# Nanobody variants against a bacterial CENP-V/GFA domain-containing protein

The starting design was a 124-residue nanobody (VHH) that sat against a stretch of loops on its target, a bacterial CENP-V/GFA domain-containing protein. All structures and outcomes here were computed, and none was confirmed by experiment.

Target sequence: MRTGKIIDIHCRCGYKLFRYFKAGKGRLLKCLISRLTDDFVGLTGAETFSRPMCPQCGKELGIIMMIHGEPALKLNQGTIESIRL

Starting design: EVQLVESGGGVVQPGRSLRLSCAASGFTLKLPNMHWVRQAPGKGLEWIGNIYGNGKTNYNPSLKSLVTISRDDSTNTLYLQMNSLRAEDTAIYYCARGPAFKGTSNYYAYFDYWGKGTLVTVSS

Predicted starting complex, target first:
């Protein structure tokens, strides 16, 4: 069993959105904002229930919500792809 | 050393058109999502619209019929075309870089770079 990995998260349009420390295994459904290492979208401090858009194509990336007391981006799987380093 | 420089402001008669420019420099990639915002004398900021990196635009519904945002990627320049100007369009016009969100009304706190503004005066 491997520990967490740093991955790049891209919009399907190709735009690099942020780097993310993925602590567990399994499918990536939600990104805790505290685990972003680079943020090309401006997600830090985003309001709960706001819907960030891709800066390149304007497609909705997901919705900001509180999960176990932490802000997270619930990913729109149709817009997002991940790329391992 | 991101810089945003607006130009094209001045005095213009009611009913006329005006195009503002925003020259951008210091970005390592093509322009990300960019905004136009204005501030009339004695009033708060008013969002005009944005343009995404791919050219898609959104507009303030109250201004939609009067404005067009465009971009020239070869010169890294953002434009605001304004038509049928009225005295109420007198304002300082800014370009700004920042995120685009739906479901929130307070975008301005998240804009990280602003131009100095260009004054447009609509006067007889």
């Amino acid at each position: 069993m491997r520990t967490g990995k740093i991955i790049d998260i891209h919009c399907r349009c190709g735009y690099k959105l942020f780097r993310y420390f993925k602590a567990g295994k399994g499918r990536l459904l939600k990104c805790l904002i505290s685990r972003l290492t680079d943020d090309f979208v401006g997600l830090t401090g985003a309001e709960t229930f706001s819907r960030p858009m891709c800066p390149q194509c304007g497609k909705e990336l997901g919705i900001i919500m509180m999960i176990h007391g932490e802000p997270a981006l619930k990913l729109n799987q149709g817009t997002i792809e991940s790329i391992r380093l | 050393e991101v810089q945003l420089v607006e130009s094209g402001g001045g005095v213009v008669q009611p009913g006329r058109s005006l195009r503002l420019s925003c020259a951008a420099s210091g970005f390592t990639l093509k322009l990300p999502n960019m905004h136009w915002v204005r501030q009339a004398p004695g009033k708060g900021l008013e969002w005009i619209g944005n343009i995404y990196g791919n050219g898609k635009t959104n507009y303030n519904p109250s201004l939609k019929s009067l404005v067009t945002i465009s971009r020239d990627d070869s010169t890294n320049t953002l434009y605001l075309q304004m038509n049928s100007l009225r005295a109420e369009d007198t304002a300082i016009y800014y370009c700004a870089r920042g995120p685009a969100f739906k479901g929130t009304s307070n975008y301005y706190a998240y804009f990280d770079y602003w131009g100095k503004g260009t004054l447009v005066t609509v006067s007889s």

Residues were numbered sequentially along each chain, without an antibody scheme. All three of the binder's recognition loops (CDRs) met the target. In CDR1, Asn33 rested on target Pro55. In CDR2, Tyr52 lay across target Met53, Pro55 and Gly58, while Gly53 and Asn54 made backbone hydrogen bonds with the target's Pro55–Gln56 segment.

In CDR3, the backbones of Ala100 and Lys102 paired with those of target Met53 and Arg51, and Phe101 sat against target Ala46, Ser50 and Pro52. Binder Thr104 hydrogen-bonded to target Glu47, and binder Tyr110 to the backbone of target Gly45.

## Around target Pro55 and Val41

The first design changed glycine 53 to leucine in CDR2, and it seemed from the prediction to bind less strongly than the start. Binder Gly53 had hydrogen-bonded through its backbone to target Pro55 and Gln56, whereas the leucine variant could not be placed on the target reliably. Glycine allows close approaches and backbone angles that other residues resist, and leucine may have compromised either. The starting design remained the current lead.

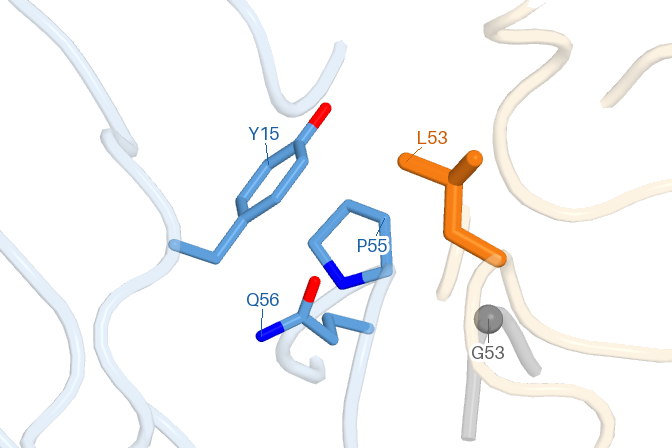
Glycine 53 to leucine near target Tyr15, Pro55 and Gln56, with the old residue in gray, the new side chain in orange and target residues in blue. The close-ups each come from a single predicted structure, whose polar contacts are dashed; the text follows the consensus of the predictions, so the two can differ.

In terms of predicted binding, proline 99 to histidine in CDR3 was an improvement over the current lead. Proline had only grazed target Val41 and Gly42. Histidine settled against both and hydrogen-bonded to the Val41 backbone, a partner suited to its polar ring.

Elsewhere in the loop, binder Lys102 gained a salt bridge with target Glu60, binder Tyr107 met target Met53, and binder Tyr108 bonded to the backbone of target Glu47, although binder Thr104 lost its bond to that glutamate. The benefit may therefore have been spread across CDR3. His99 was carried forward.

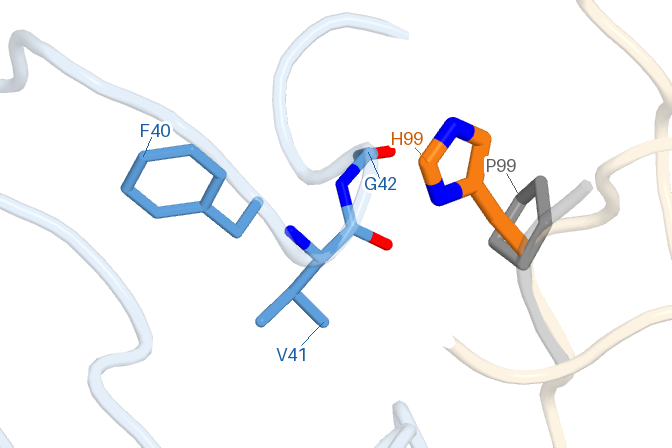
Proline 99 to histidine beside target Phe40, Val41 and Gly42.

After the edit of asparagine 33 to isoleucine in CDR1, the binder was predicted to bind tighter. In the current lead, asparagine had both touched target Pro55 and shared a backbone hydrogen bond with it, and isoleucine kept only the packing. Binder Leu31 gained a backbone hydrogen bond to target Tyr15, while binder Tyr110 lost its bond and packing with target Gly42. A branched hydrocarbon plausibly suited the nonpolar proline ring better than an amide had. Ile33 joined His99 in the current lead.

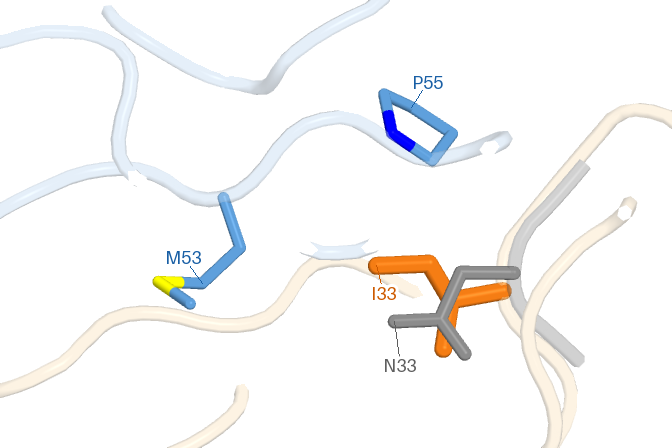
Asparagine 33 to isoleucine beside target Met53 and Pro55.

With isoleucine 33 changed to methionine, the modelled binder engaged the target about as well as the current lead did. The longer side chain kept target Pro55 and reached target Met53, and binder Tyr110 recovered its contacts with target Gly42. In exchange, binder Tyr52 came away from target Cys54, and binder Ala100 from target Met53. These shifts may have cancelled out, and either hydrophobic residue appeared acceptable. Ile33 stayed.

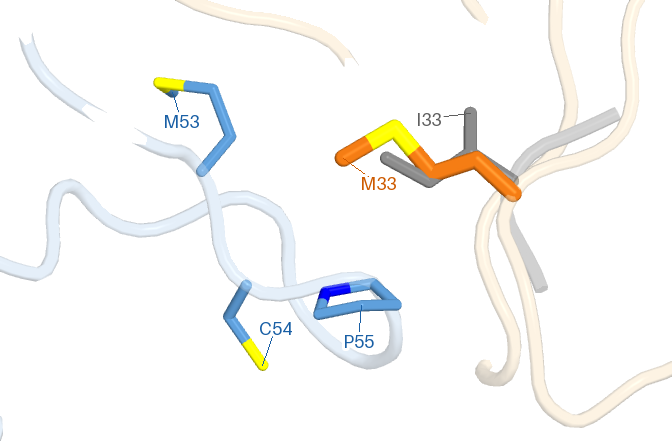
Isoleucine 33 to methionine beside target Met53, Cys54 and Pro55.

The tyrosine 52 to leucine variant, in CDR2, seemed in the prediction to bind less strongly than the current lead. The tyrosine ring had covered target Cys54, Pro55 and Gly58, but leucine only brushed the target from Pro55 to Gly58. Binder Ala100 also lost its packing against target Met53. A broad, flat ring probably spanned this loop in a way that a shorter aliphatic group could not, and Tyr52 was retained.

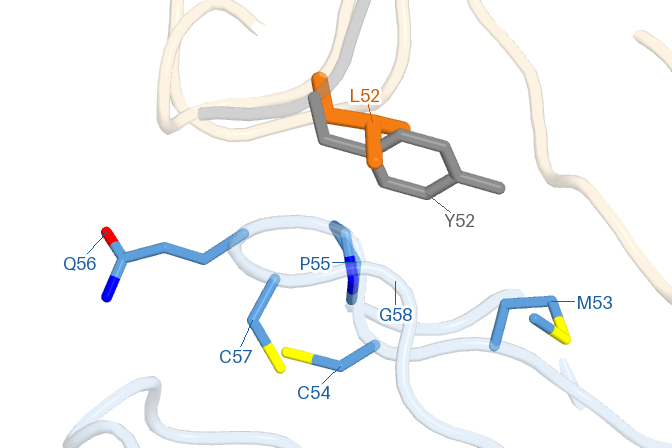
Tyrosine 52 to leucine along the target segment from Met53 to Gly58.

For computed binding, histidine 99 to leucine in CDR3 was a large step backward from the current lead. Leucine still lay against target Val41 and Gly42, but the hydrogen bond to the Val41 backbone disappeared, as did the bond from binder Tyr108 to the backbone of target Glu47. Nonpolar contact alone apparently did not replace what histidine had supplied, whether that was its bond or its influence on the loop's shape. The current lead kept His99.

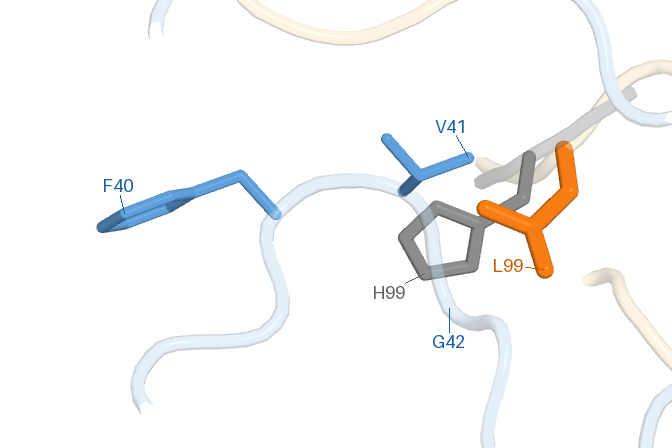
Histidine 99 to leucine beside target Phe40, Val41 and Gly42.

## Along target Arg51 to Glu60

After lysine 102 was changed to tyrosine in CDR3, the binder was expected to bind far more loosely. Lysine had paired its backbone with that of target Arg51 and formed a salt bridge with target Glu60. The variant had no dependable bound arrangement, so its contacts could not be read. Trading a flexible, positive side chain for a bulky neutral ring would remove the charge pairing, which may explain part of the drop. Lys102 stayed.

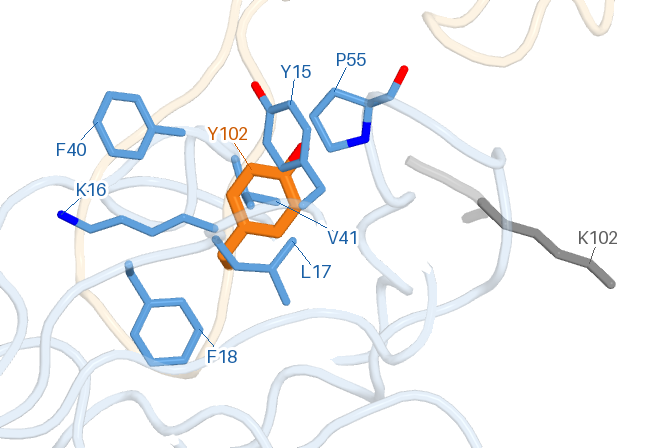
Lysine 102 to tyrosine, laid onto the earlier design's pose, with target Tyr15 to Phe18, Phe40, Val41 and Pro55 drawn.

With the CDR2 edit of lysine 56 to glycine in place, predicted engagement of the target roughly matched that of the current lead. Lysine had made only glancing contact with target Cys57 and Gly58, and glycine made none that persisted. Binder Tyr52 also lost its contact with target Cys54. Removing a whole side chain with so little effect suggested that this position lay at the rim of the interface. The edit was not carried forward.

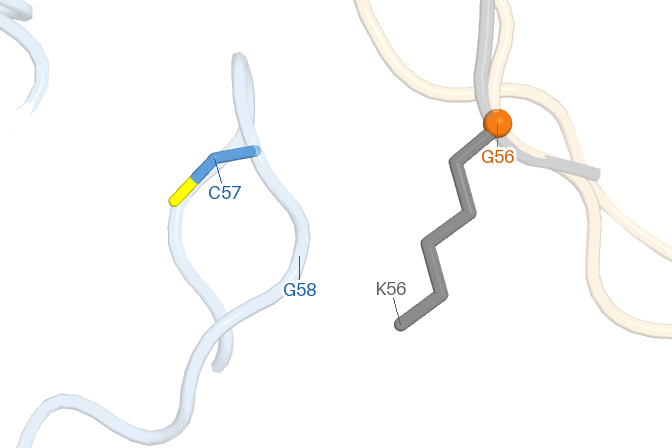
Lysine 56 to glycine near target Cys57 and Gly58.

It seemed that the glycine 53 to histidine variant, as modelled, bound far less strongly than the current lead. Where glycine had tied the CDR2 backbone to target Pro55 and Gln56, histidine left the binder without a trustworthy placement. A polar ring had now fared poorly here, as had nonpolar leucine, which pointed to size or backbone geometry more than polarity. Binder Gly53 was kept.

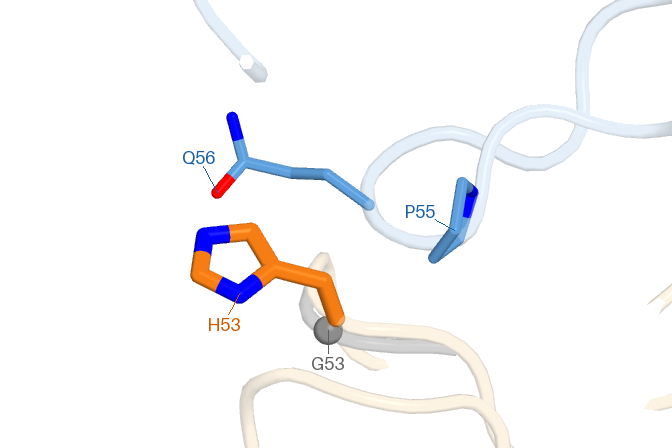
Glycine 53 to histidine, laid onto the earlier design's pose, beside target Pro55 and Gln56.

## CDR3 against target Val41 to Met53

In terms of predicted binding, phenylalanine 101 to arginine was a major setback relative to the current lead. The phenyl ring had nestled among target Ala46, Ser50, Arg51 and Pro52, and no well-defined complex emerged with arginine. A charged group is costly to withdraw from water, and it probably made a poor partner for the target's alanine and proline. The edit was dropped.

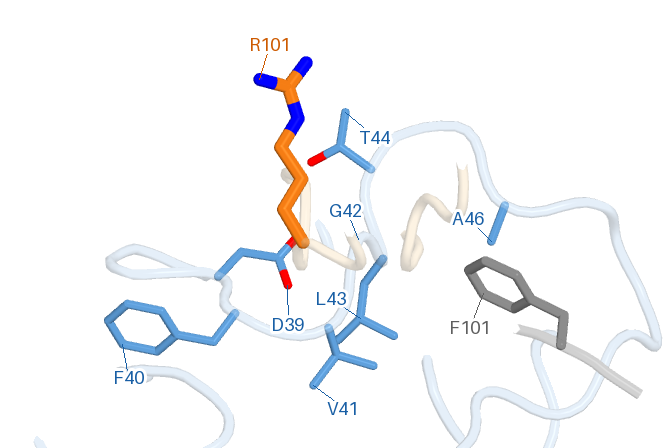
Phenylalanine 101 to arginine, laid onto the earlier design's pose, with target Asp39 to Thr44 and Ala46 drawn.

After the edit of phenylalanine 101 to serine, the binder was predicted to hold the target much more loosely. Its position on the target was again uncertain. Serine is small and uncharged, so crowding or charge could not account for both results at this site. The simpler inference was that both edits had removed a large nonpolar surface from the patch around target Ala46 and Pro52. Phe101 remained.

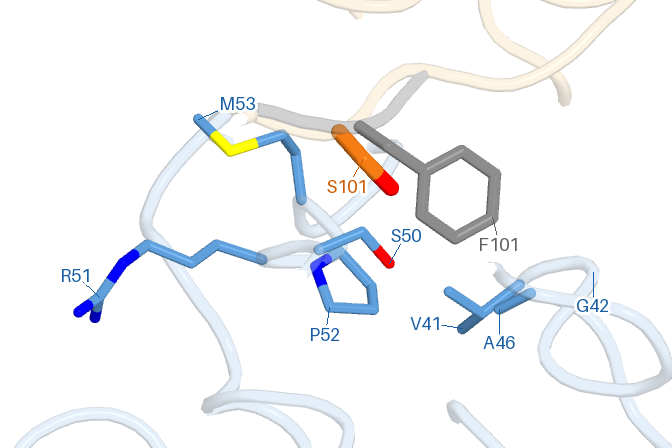
Phenylalanine 101 to serine among target Val41, Gly42, Ala46 and Ser50 to Met53.

With alanine 100 changed to leucine, the modelled binder engaged the target better than the current lead did. Both residues paired their backbone with target Met53 and packed against it, and the only change elsewhere was that binder Tyr52 lost contact with target Cys54. The contacts alone did not explain the gain, though leucine may have covered more of the flexible, nonpolar methionine. This design became the current lead, carrying Ile33, His99 and Leu100.

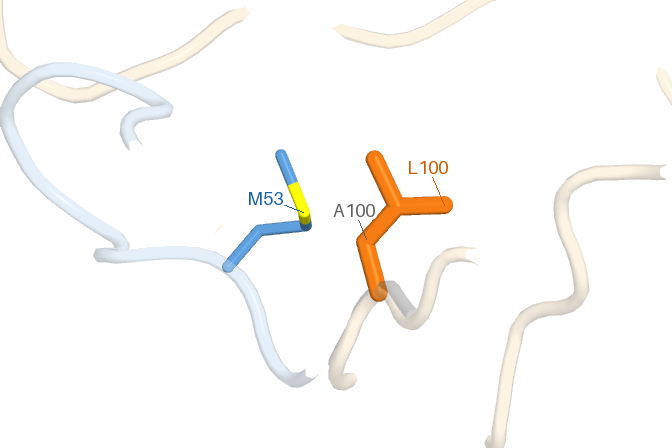
Alanine 100 to leucine beside target Met53.

The histidine 99 to proline variant, which restored the starting residue, seemed by computation to bind more strongly than the current lead. Proline gave up the bond and packing with target Val41 and rested only on target Gly42. Binder Phe101 exchanged target Arg51 for Leu43, binder Lys102 met target Met53, and binder Thr104 regained its bond to target Glu47. Binder Tyr107 and Tyr108 lost their respective contacts with target Met53 and Glu47.

Histidine had been favored alongside binder Asn33 and Ala100, but proline was favored alongside Ile33 and Leu100. Perhaps its rigid ring set the loop in a shape that suited the larger neighbor, although these designs did not separate the influences of positions 33 and 100. Pro99 was carried forward.

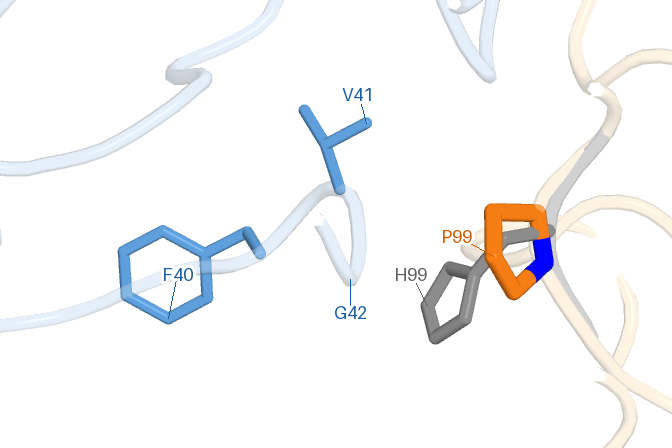
Histidine 99 to proline beside target Phe40, Val41 and Gly42.

For expected binding, glycine 103 to isoleucine was a long step backward from the current lead. Glycine had scarcely met target Glu47 and Ser50, yet the variant could not be positioned with confidence. Such light contact did not explain the loss. A branched side chain may have distorted CDR3 next to the backbone-paired stretch, and Gly103 was retained.

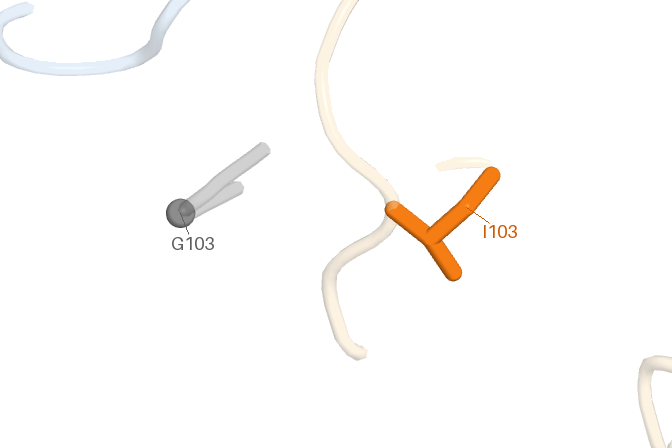
Glycine 103 to isoleucine, laid onto the earlier design's pose, with no target residue close enough to be drawn.

## CDR2 beside target Pro55 to Gly58

After lysine 56 was changed to tyrosine, the binder was predicted to bind much as before. Lysine had skimmed target Cys57, and tyrosine found no lasting partner on the target. As with glycine at this position, the result fitted a side chain that contributed little to the interface. The current lead kept Lys56.

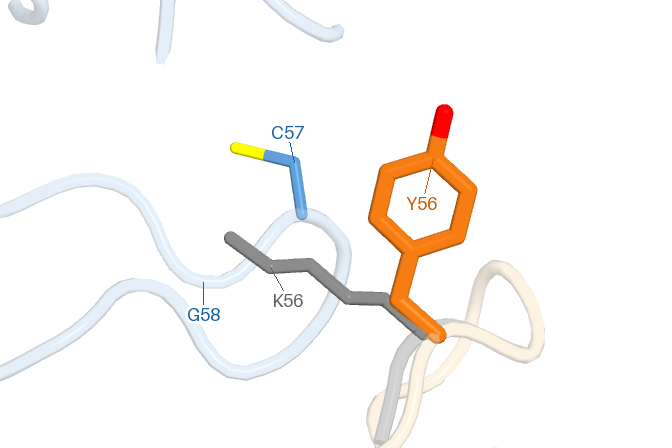
Lysine 56 to tyrosine near target Cys57 and Gly58.

With glycine 53 to tyrosine in place, computed engagement of the target was far worse than for the current lead. Glycine had maintained its backbone bonds to target Pro55 and Gln56, while the variant yielded no reliable binding geometry. Like leucine and histidine, tyrosine was probably too bulky or too restrictive for this close backbone approach. The edit was set aside.

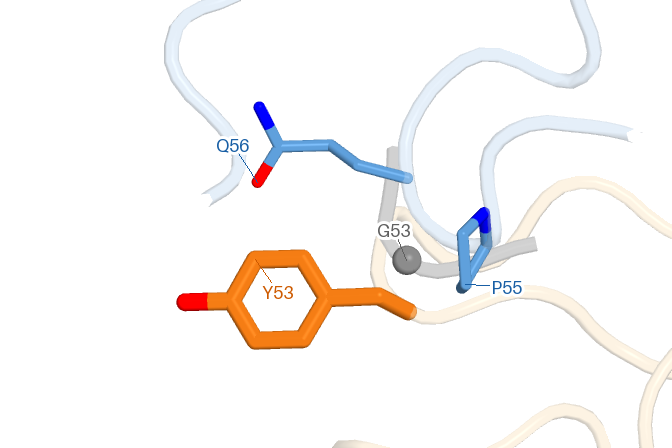
Glycine 53 to tyrosine beside target Pro55 and Gln56.

## The whole interface

The best design overall differed from the start by asparagine 33 to isoleucine and alanine 100 to leucine, with position 99 back at proline. It was predicted to bind far better than the start, and its interface was modelled with confidence.

Final design: EVQLVESGGGVVQPGRSLRLSCAASGFTLKLPIMHWVRQAPGKGLEWIGNIYGNGKTNYNPSLKSLVTISRDDSTNTLYLQMNSLRAEDTAIYYCARGPLFKGTSNYYAYFDYWGKGTLVTVSS

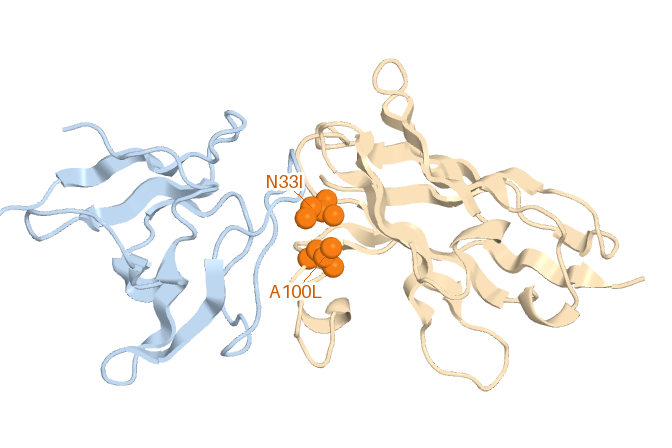
The final complex, with the target in pale blue, the binder in pale orange and the side chains that differ from the start as orange spheres.

The predictions favored a binder that paired its backbone with the target's loops and surrounded those bonds with nonpolar side chains. In CDR3, that meant Leu100 on target Met53, the Phe101 ring near target Ala46 and Pro52, and a positive Lys102 within reach of target Glu60. Around target Pro55, they favored isoleucine or methionine at binder position 33 and the aromatic Tyr52. The choice between proline and histidine at binder position 99 depended on the other edits, while position 56 tolerated both replacements without benefit.

The binder edits to avoid, by these predictions, were bulky replacements for Gly53 or Gly103, leucine at 52 or 99, polar or charged residues at 101, and tyrosine in place of Lys102.